# Reading an Interface, Mutation by Mutation: A Minibinder for a DUF3310 Domain-Containing Protein

The surface covered here is mostly helical, with a short loop at one side and a proline-rich loop at its edge. It mixes greasy and aromatic side chains with several arginines, so a binder must offer it both hydrophobic contact and negative charge. The target is a DUF3310 domain-containing protein from Acetobacteraceae, and the sequence shown may be only one domain of it. The binder is a minibinder of 82 residues. Every structure and every change in binding described here comes from computer models of the interface, not from a laboratory measurement.

Target sequence: MADHPASAAPAAITYRHPSGVACIDIARHMSFCLGNAVRCVWRGWRASTHDGTSDLQHAVFYIHEWLGMEIRPRMPLSRRITDAVQRFAAVDDDACFSTIIRDLCRADFTHGNENAARHALNLITAEMERRKETQKMQDRETA

Starting binder sequence: STKDMARALNGNGPPFPGDATKGEKLEILEFAAEMYKDQLEDLKESVAGDPEAQKDPEIQEIIKEAEELIAEIEKMIEELKQ

At the centre of the modelled site is the target's Phe32. The binder's Pro15, Ile28, Ala32, Met35 and Tyr36 all pack against it, while the binder's Phe31 reaches the target's Ile24, Ala27, Gly35, Asn36 and Arg39. Charge pairs surround this core: the binder's Glu27 with the target's Arg43, Asp38 with Arg28, and Asp42 with Arg80. The binder's Gln39 uses its side chain to hydrogen-bond to the backbone of the target's Arg28 and Met30. At the edge, the binder's Asp4 and Ala8 rest on the target's Pro73.

Each mutant below is built from the best design so far and compared with it.

## Alanine 8 to arginine, glutamate 24 to glutamine, glutamine 39 to asparagine, aspartate 42 to glutamate

The first mutant changes one residue in helix 1 and three in helix 2. Together, the mutations are predicted to impair binding. Arg8 finds no lasting partner on the target, whereas Ala8 had packed on Pro73. Asn39 keeps a hydrogen bond to the backbone of the target's Arg28 but loses the one to Met30, perhaps because its side chain is shorter. The other two changes look harmless: Gln24 gains a hydrogen bond to the target's Ser54, and Glu42 keeps the salt bridge with Arg80. The binder also shifts on the surface, so no single mutation can be blamed. The starting design remains the best design so far.

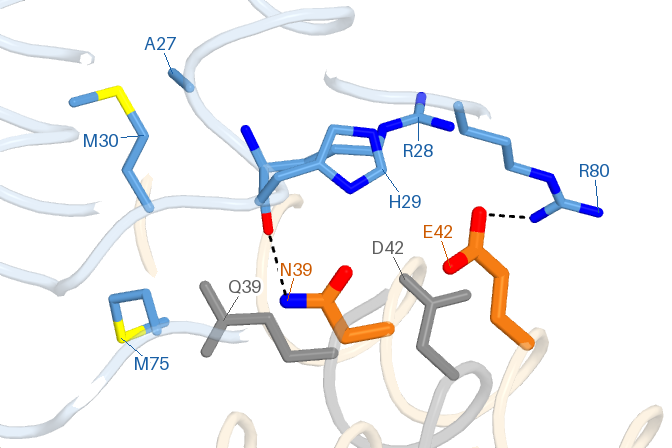
The binder's glutamine 39 to asparagine and aspartate 42 to glutamate, with old side chains in gray, new ones in orange and target residues, including Arg28, Met30 and Arg80, in blue. Here and below, any dashes link polar atoms that lie close in one sampled model; the discussion ignores those that don't recur across predictions.

## Glutamate 34 to lysine

This mutation sits in helix 2. Computed binding goes up. Both side chains pack on the target's Ile24, but lysine also brings a positive charge close to the target's Arg28, which should be unfavorable. The contacts therefore do not account for the gain. One possible reason is that lysine's longer hydrocarbon chain suits the neighborhood of Ile24 better than the short, charged glutamate. The Lys34 mutant becomes the best design so far.

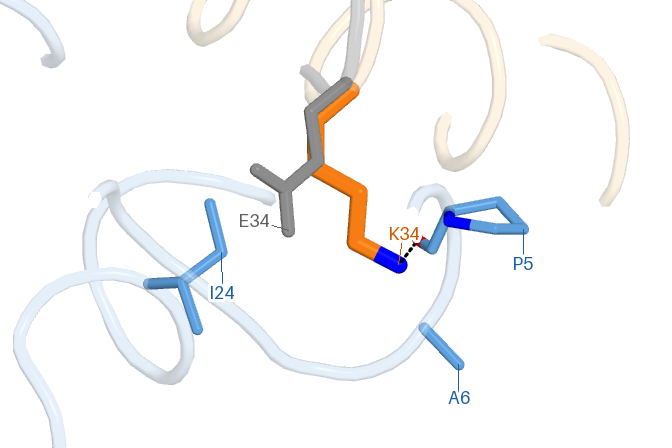
The binder's glutamate 34 to lysine, beside the target's Pro5, Ala6 and Ile24.

## Lysine 34 to isoleucine

The same position changes again, now to an uncharged, branched residue. The predicted effect is close to nil. Ile34 still packs on the target's Ile24 and removes the like charge near Arg28, while the binder's Asp4 gains a salt bridge with the target's Arg74. Since hydrophobic contact with Ile24 survives, the two residues may simply be interchangeable here. The Lys34 design is kept.

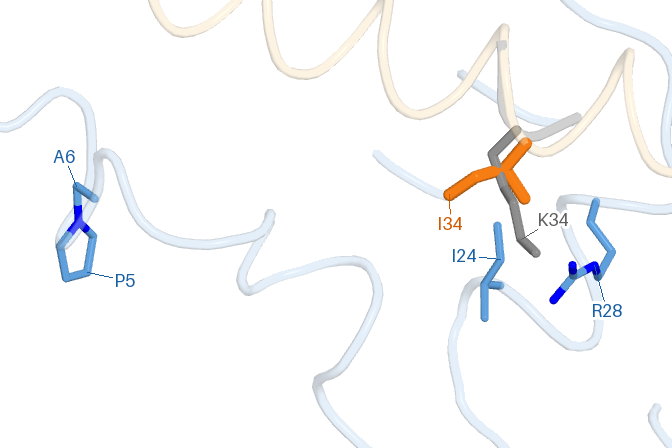
The binder's lysine 34 to isoleucine, with the target's Ile24 and Arg28 among the residues drawn.

## Phenylalanine 31 to glutamine

This mutation replaces an aromatic residue in helix 2 with a polar one. The modelled interaction gets much weaker. Phe31 had packed on the target's Cys23, Ile24, Ala27, Asn36 and Arg39. With Gln31 the model no longer settles on a trustworthy placement, so no new contacts can be read. The likely reason is that glutamine is a poor substitute for a large aromatic ring among hydrophobic neighbors. The best design so far is unchanged.

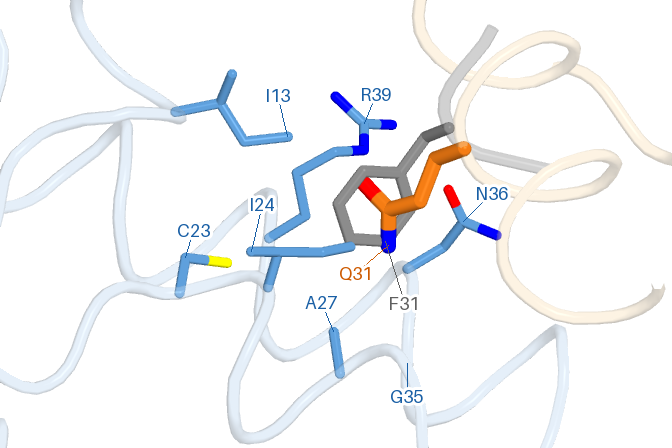
The binder's phenylalanine 31 to glutamine, surrounded by target residues including Ile24, Ala27, Asn36 and Arg39.

## Isoleucine 28 to arginine

Here a hydrophobic residue of helix 2 gives way to a long, positively charged one. Binding is predicted to be strongly impaired. Ile28 had made only light contact with the target's Phe32, Asn36, Arg39 and Tyr62, yet the arginine mutant has no reliably predicted arrangement on the target. Placing a positive charge near the target's Arg39 is a plausible cause. The mutation is not carried forward.

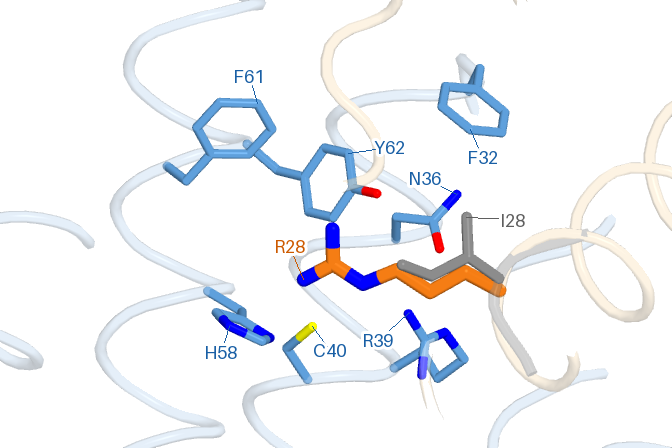
The binder's isoleucine 28 to arginine, laid onto the earlier design's pose, near the target's Phe32, Arg39 and Tyr62.

## Alanine 32 to glycine

This mutation, also in helix 2, removes a single methyl group. It is predicted to improve binding. At first sight that is surprising, because Ala32 packed on the target's Phe32 and Gly32 only grazes it. Meanwhile the binder's Ile28 now packs on that same phenylalanine. The smaller glycine may leave room for this closer contact, though that remains an inference. Gly32 joins Lys34 in the best design so far.

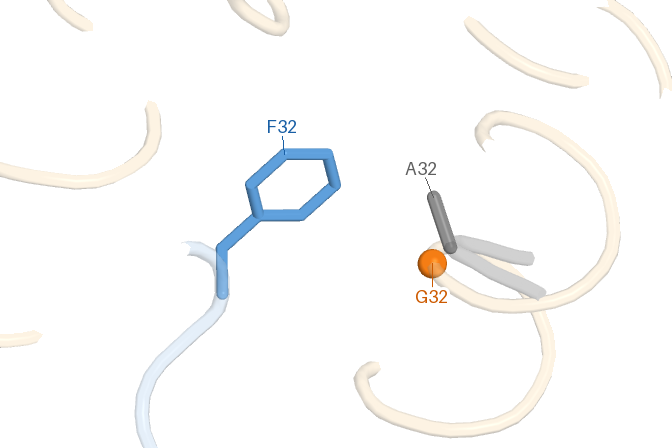
The binder's alanine 32 to glycine, facing the target's Phe32.

## Methionine 5 to leucine, alanine 8 to methionine, lysine 34 to tyrosine, methionine 35 to phenylalanine

Two mutations fall in helix 1 and two in helix 2, and all four introduce hydrophobic or aromatic side chains. Computed binding drops sharply. Before the change, Met5 packed on the target's Pro73 and Met75, Ala8 lightly touched Met69 and Pro73, Lys34 packed on Ile24, and Met35 packed on Ala27 and Phe32. The mutant's placement is too uncertain to show what replaces these contacts. The added bulk may fit badly, but the four changes cannot be separated. The previous design stands.

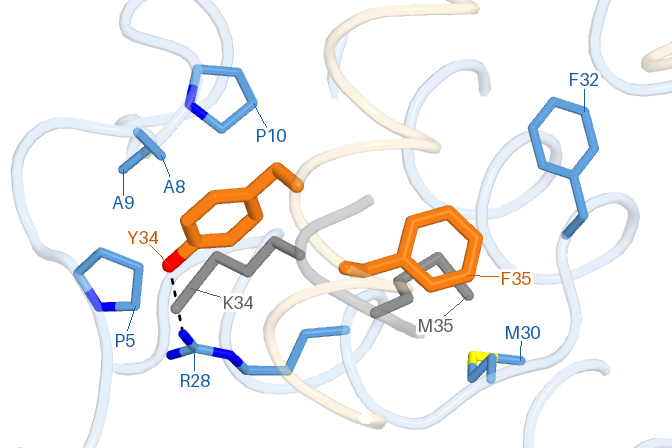
The binder's methionine 35 to phenylalanine and lysine 34 to tyrosine, near target residues including Arg28, Met30 and Phe32.

## Aspartate 4 to phenylalanine

This mutation swaps a small acid in helix 1 for a large aromatic residue. Predicted binding stays about level. Asp4 made slight contact with the target's Ile71 and Pro73, and Phe4 makes equally slight contact with Pro73 and Arg74. Elsewhere, Ile28 and Met35 gain packing on the target's Tyr62 and Gly35, while Glu27 loses its packing on Pro10. A side chain this lightly engaged probably has little influence, whatever its chemistry. Asp4 stays.

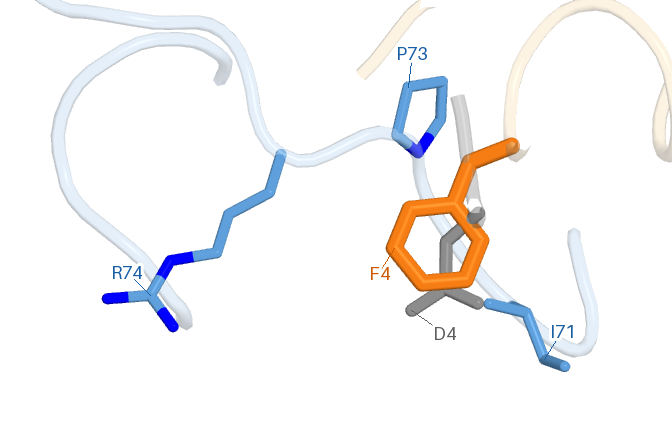
The binder's aspartate 4 to phenylalanine, beside the target's Ile71, Pro73 and Arg74.

## Methionine 5 to glutamine, glutamate 24 to aspartate, lysine 34 to isoleucine, methionine 35 to lysine

One mutation is in helix 1 and three are in helix 2. The modelled interaction gets stronger. Gln5 packs on the target's Pro76 instead of Pro73 and Met75. Asp24 forms a salt bridge with Arg43, where Glu24 had packed on Pro10. Ile34 packs on both Ile24 and Arg28. Lys35 gives up contact with Ala27 but keeps Phe32, adds Ser31, and hydrogen-bonds through its side chain to the backbone of Met30.

The binder shifts as well, and Phe31 trades Arg39 for Phe32 and Gly35. The new polar and charged contacts may help, but the credit belongs to the set. Isoleucine 34 alone made no clear difference in the earlier design. All four mutations enter the best design so far.

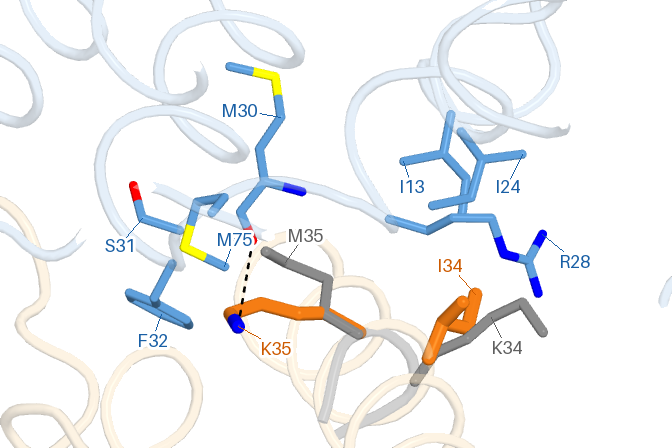
The binder's methionine 35 to lysine and lysine 34 to isoleucine, with target residues including Ile24, Arg28, Met30, Ser31 and Phe32.

## Lysine 35 to phenylalanine

The newly placed lysine in helix 2 is now tested against an aromatic residue. Binding is predicted to suffer badly. Phe35 still packs on the target's Phe32, but the hydrogen bond to the backbone of Met30 and the packing on Ser31 disappear, and Ile28 loses its own packing on Phe32. Phenylalanine's side chain cannot hydrogen-bond as lysine's does, which may be part of the cost. Lys35 is retained.

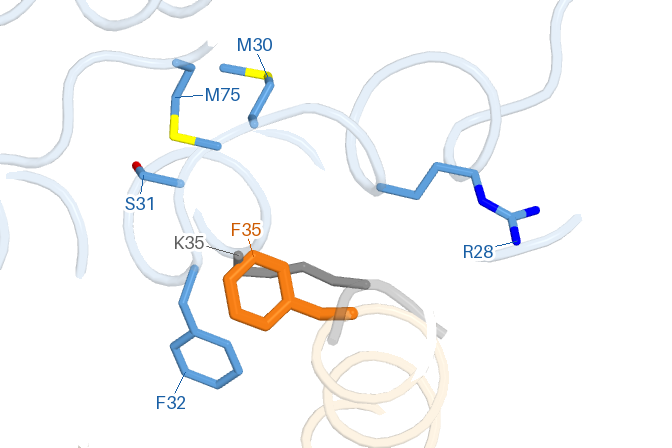
The binder's lysine 35 to phenylalanine, near the target's Met30, Ser31 and Phe32.

## Phenylalanine 16 to leucine

This mutation lies in the loop after helix 1 and exchanges an aromatic side chain for a smaller aliphatic one. Computed binding barely moves. Both residues only brush the target's Phe61 and Tyr62, so the loss of the ring probably matters little. The hydrogen bond from Lys35 to Met30 is absent from this model, yet the outcome holds steady, a warning against giving that one bond too much weight. Phe16 remains.

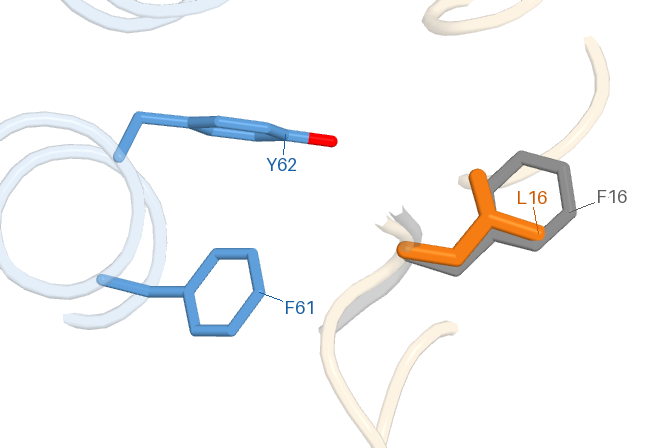
The binder's phenylalanine 16 to leucine, next to the target's Phe61 and Tyr62.

## Lysine 35 to threonine

Position 35 now receives a short polar residue. The predicted effect is negative. Thr35 packs on the target's Arg28, but the contacts that Lys35 made with Met30, Ser31 and Phe32 are gone. Threonine's shorter side chain is a reasonable explanation. Ile34 also loses its packing on Arg28, and Asp19 its packing on His58, while Phe31 regains Arg39. The best design so far keeps its lysine.

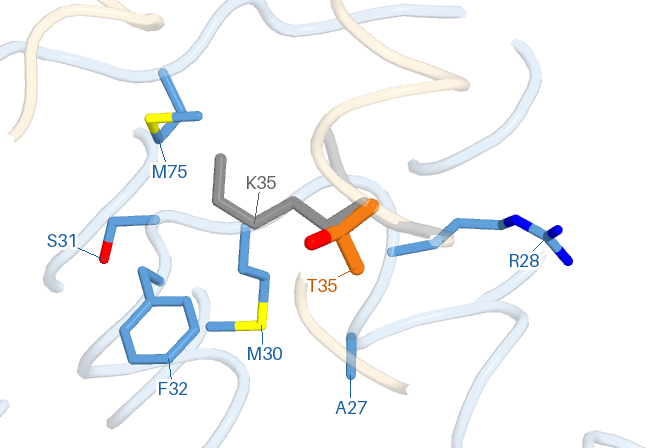
The binder's lysine 35 to threonine, among target residues including Arg28, Met30, Ser31 and Phe32.

## Alanine 8 to valine, phenylalanine 16 to tyrosine, glutamate 27 to arginine, lysine 35 to arginine

These mutations span helix 1, the loop and helix 2. Together they are predicted to weaken binding severely. The clearest liability is at position 27, where Glu27 had formed salt bridges with the target's Arg39 and Arg43; Arg27 instead sets like charge against them. Arg35, by contrast, keeps hydrogen bonds to the target's backbone, and Tyr16 touches the target as lightly as Phe16 did. Val8 loses the packing on Met75 and Pro76. The pose shifts too, so the charge reversal is a likely contributor rather than a proven cause. None of the four is adopted.

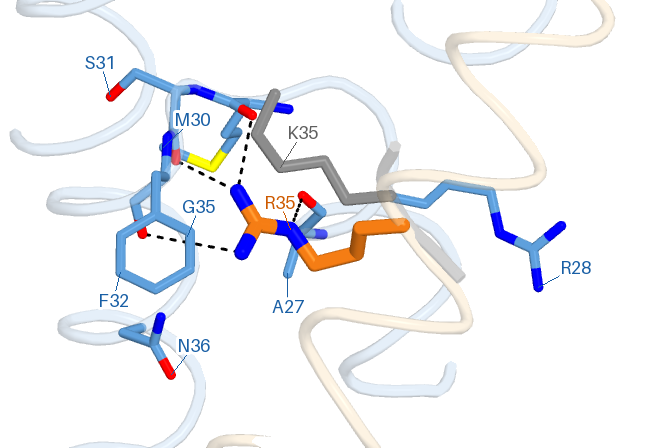
The binder's lysine 35 to arginine, with target residues including Arg28, Met30, Ser31 and Phe32.

## Aspartate 38 to glutamine

This single mutation in helix 2 replaces an acid with a neutral amide. Binding is predicted to be impaired. Asp38 forms a salt bridge with the target's Arg28; Gln38 still hydrogen-bonds to that arginine and packs on it, but carries no charge. Losing the opposite-charge pairing is the simplest explanation. Asp38 stays in place.

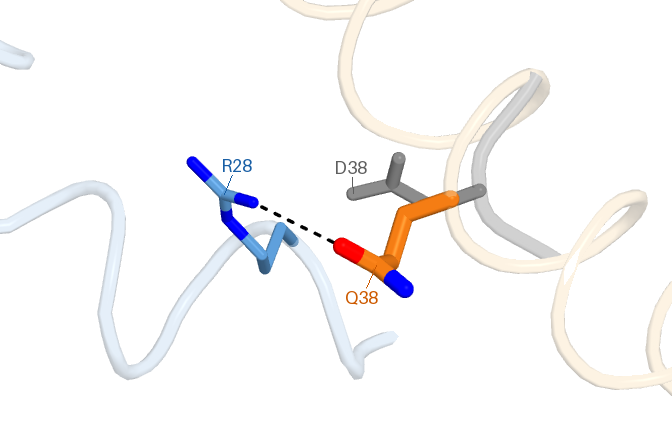
The binder's aspartate 38 to glutamine, facing the target's Arg28.

## Asparagine 12 to leucine, phenylalanine 16 to glutamate, glutamate 27 to leucine, phenylalanine 31 to methionine

Two loop mutations are combined with two in helix 2. The modelled interaction becomes far weaker. Asn12 had no steady contact and Phe16 only a light one, but Glu27 held the target's Arg39 and Arg43, and Phe31 packed on Ile24, Ala27, Phe32, Gly35 and Asn36. The model cannot place the mutant with confidence. Leucine's inability to pair with the arginines is a probable factor, though the mutations were not tested apart. The preceding design is kept.

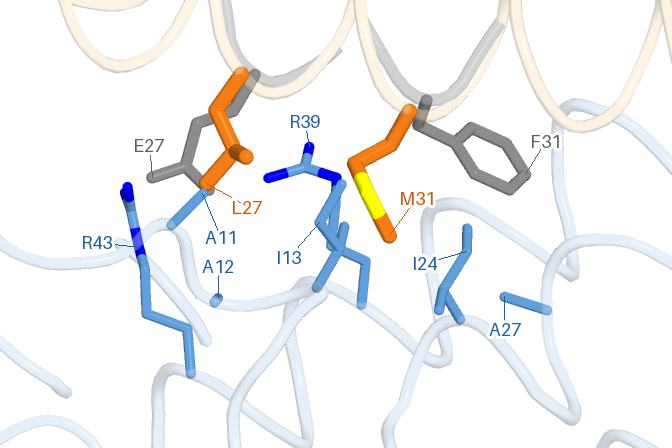
The binder's phenylalanine 31 to methionine and glutamate 27 to leucine, laid onto the earlier design's pose, near the target's Ile24, Ala27, Arg39 and Arg43.

## Asparagine 12 to arginine

This mutation puts a long, charged side chain in the loop after helix 1. No clear change in binding is predicted. Neither Asn12 nor Arg12 holds a steady contact with the target, which fits the flat result. Asn12 remains.

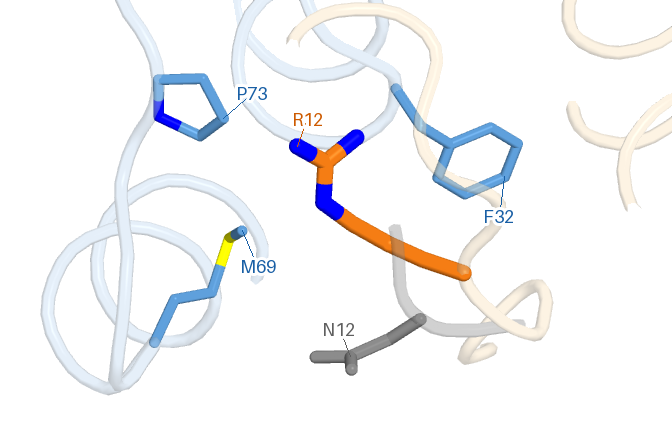
The binder's asparagine 12 to arginine, with the target's Phe32, Met69 and Pro73 drawn.

## The best design overall

The best design overall carries Gln5, Asp24, Gly32, Ile34 and Lys35. Its predicted binding is far better than that of the starting design, and its interface is modelled with confidence.

Final binder sequence: STKDQARALNGNGPPFPGDATKGDKLEILEFGAIKYKDQLEDLKESVAGDPEAQKDPEIQEIIKEAEELIAEIEKMIEELKQ

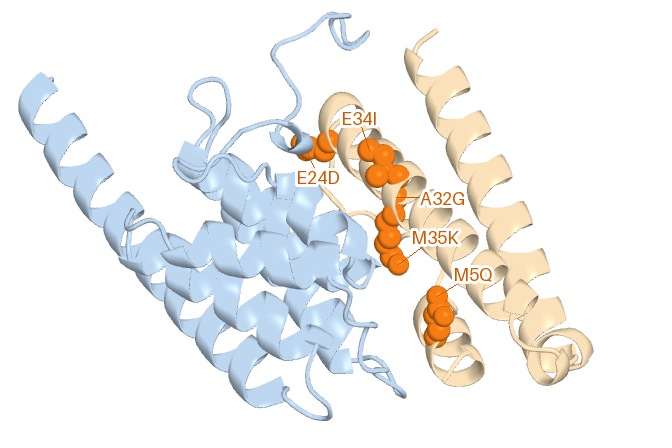
The whole final complex, with the target in pale blue, the binder in pale orange and the side chains that differ from the start shown as orange spheres.

## What this target wants from a binder

The predictions favor a hydrophobic centre in helix 2. Phe31 is the best supported choice at its position: glutamine alone was very costly, and methionine appeared only in a failed group. Position 28 favors isoleucine over arginine. Glycine is preferred to alanine at 32, beside the target's Phe32. At 34, lysine and isoleucine both serve, and lysine outperforms glutamate; tyrosine was seen only in a failed group.

Around that centre, the target's arginines call for acids. Asp38, facing Arg28, has the clearest support, since its neutral replacement alone weakened predicted binding. Glu27, facing Arg39 and Arg43, is probably valuable too, although both of its replacements came in groups. Asp24 pairs with Arg43, but its benefit was never isolated.

Lysine is favored at 35, where phenylalanine and threonine each did worse alone. Its hydrogen bond to Met30 is not a full explanation, because arginine kept such bonds in a failed group and the Phe16 to leucine mutant lost the bond without clear harm. Gln39 makes side-chain bonds to the target's backbone and is a sensible residue to keep, though asparagine was tested only in company.

The edge is more tolerant. Positions 4, 12 and 16 accepted single changes with little predicted effect. At position 8, arginine, methionine and valine all appeared in losing groups, so small alanine is the cautious choice. Above all, the predictions advise against placing positive charge near the target's arginines without good reason, and against giving up the aromatic ring at 31. Lysine 34 shows that the first of these is a tendency, not a law.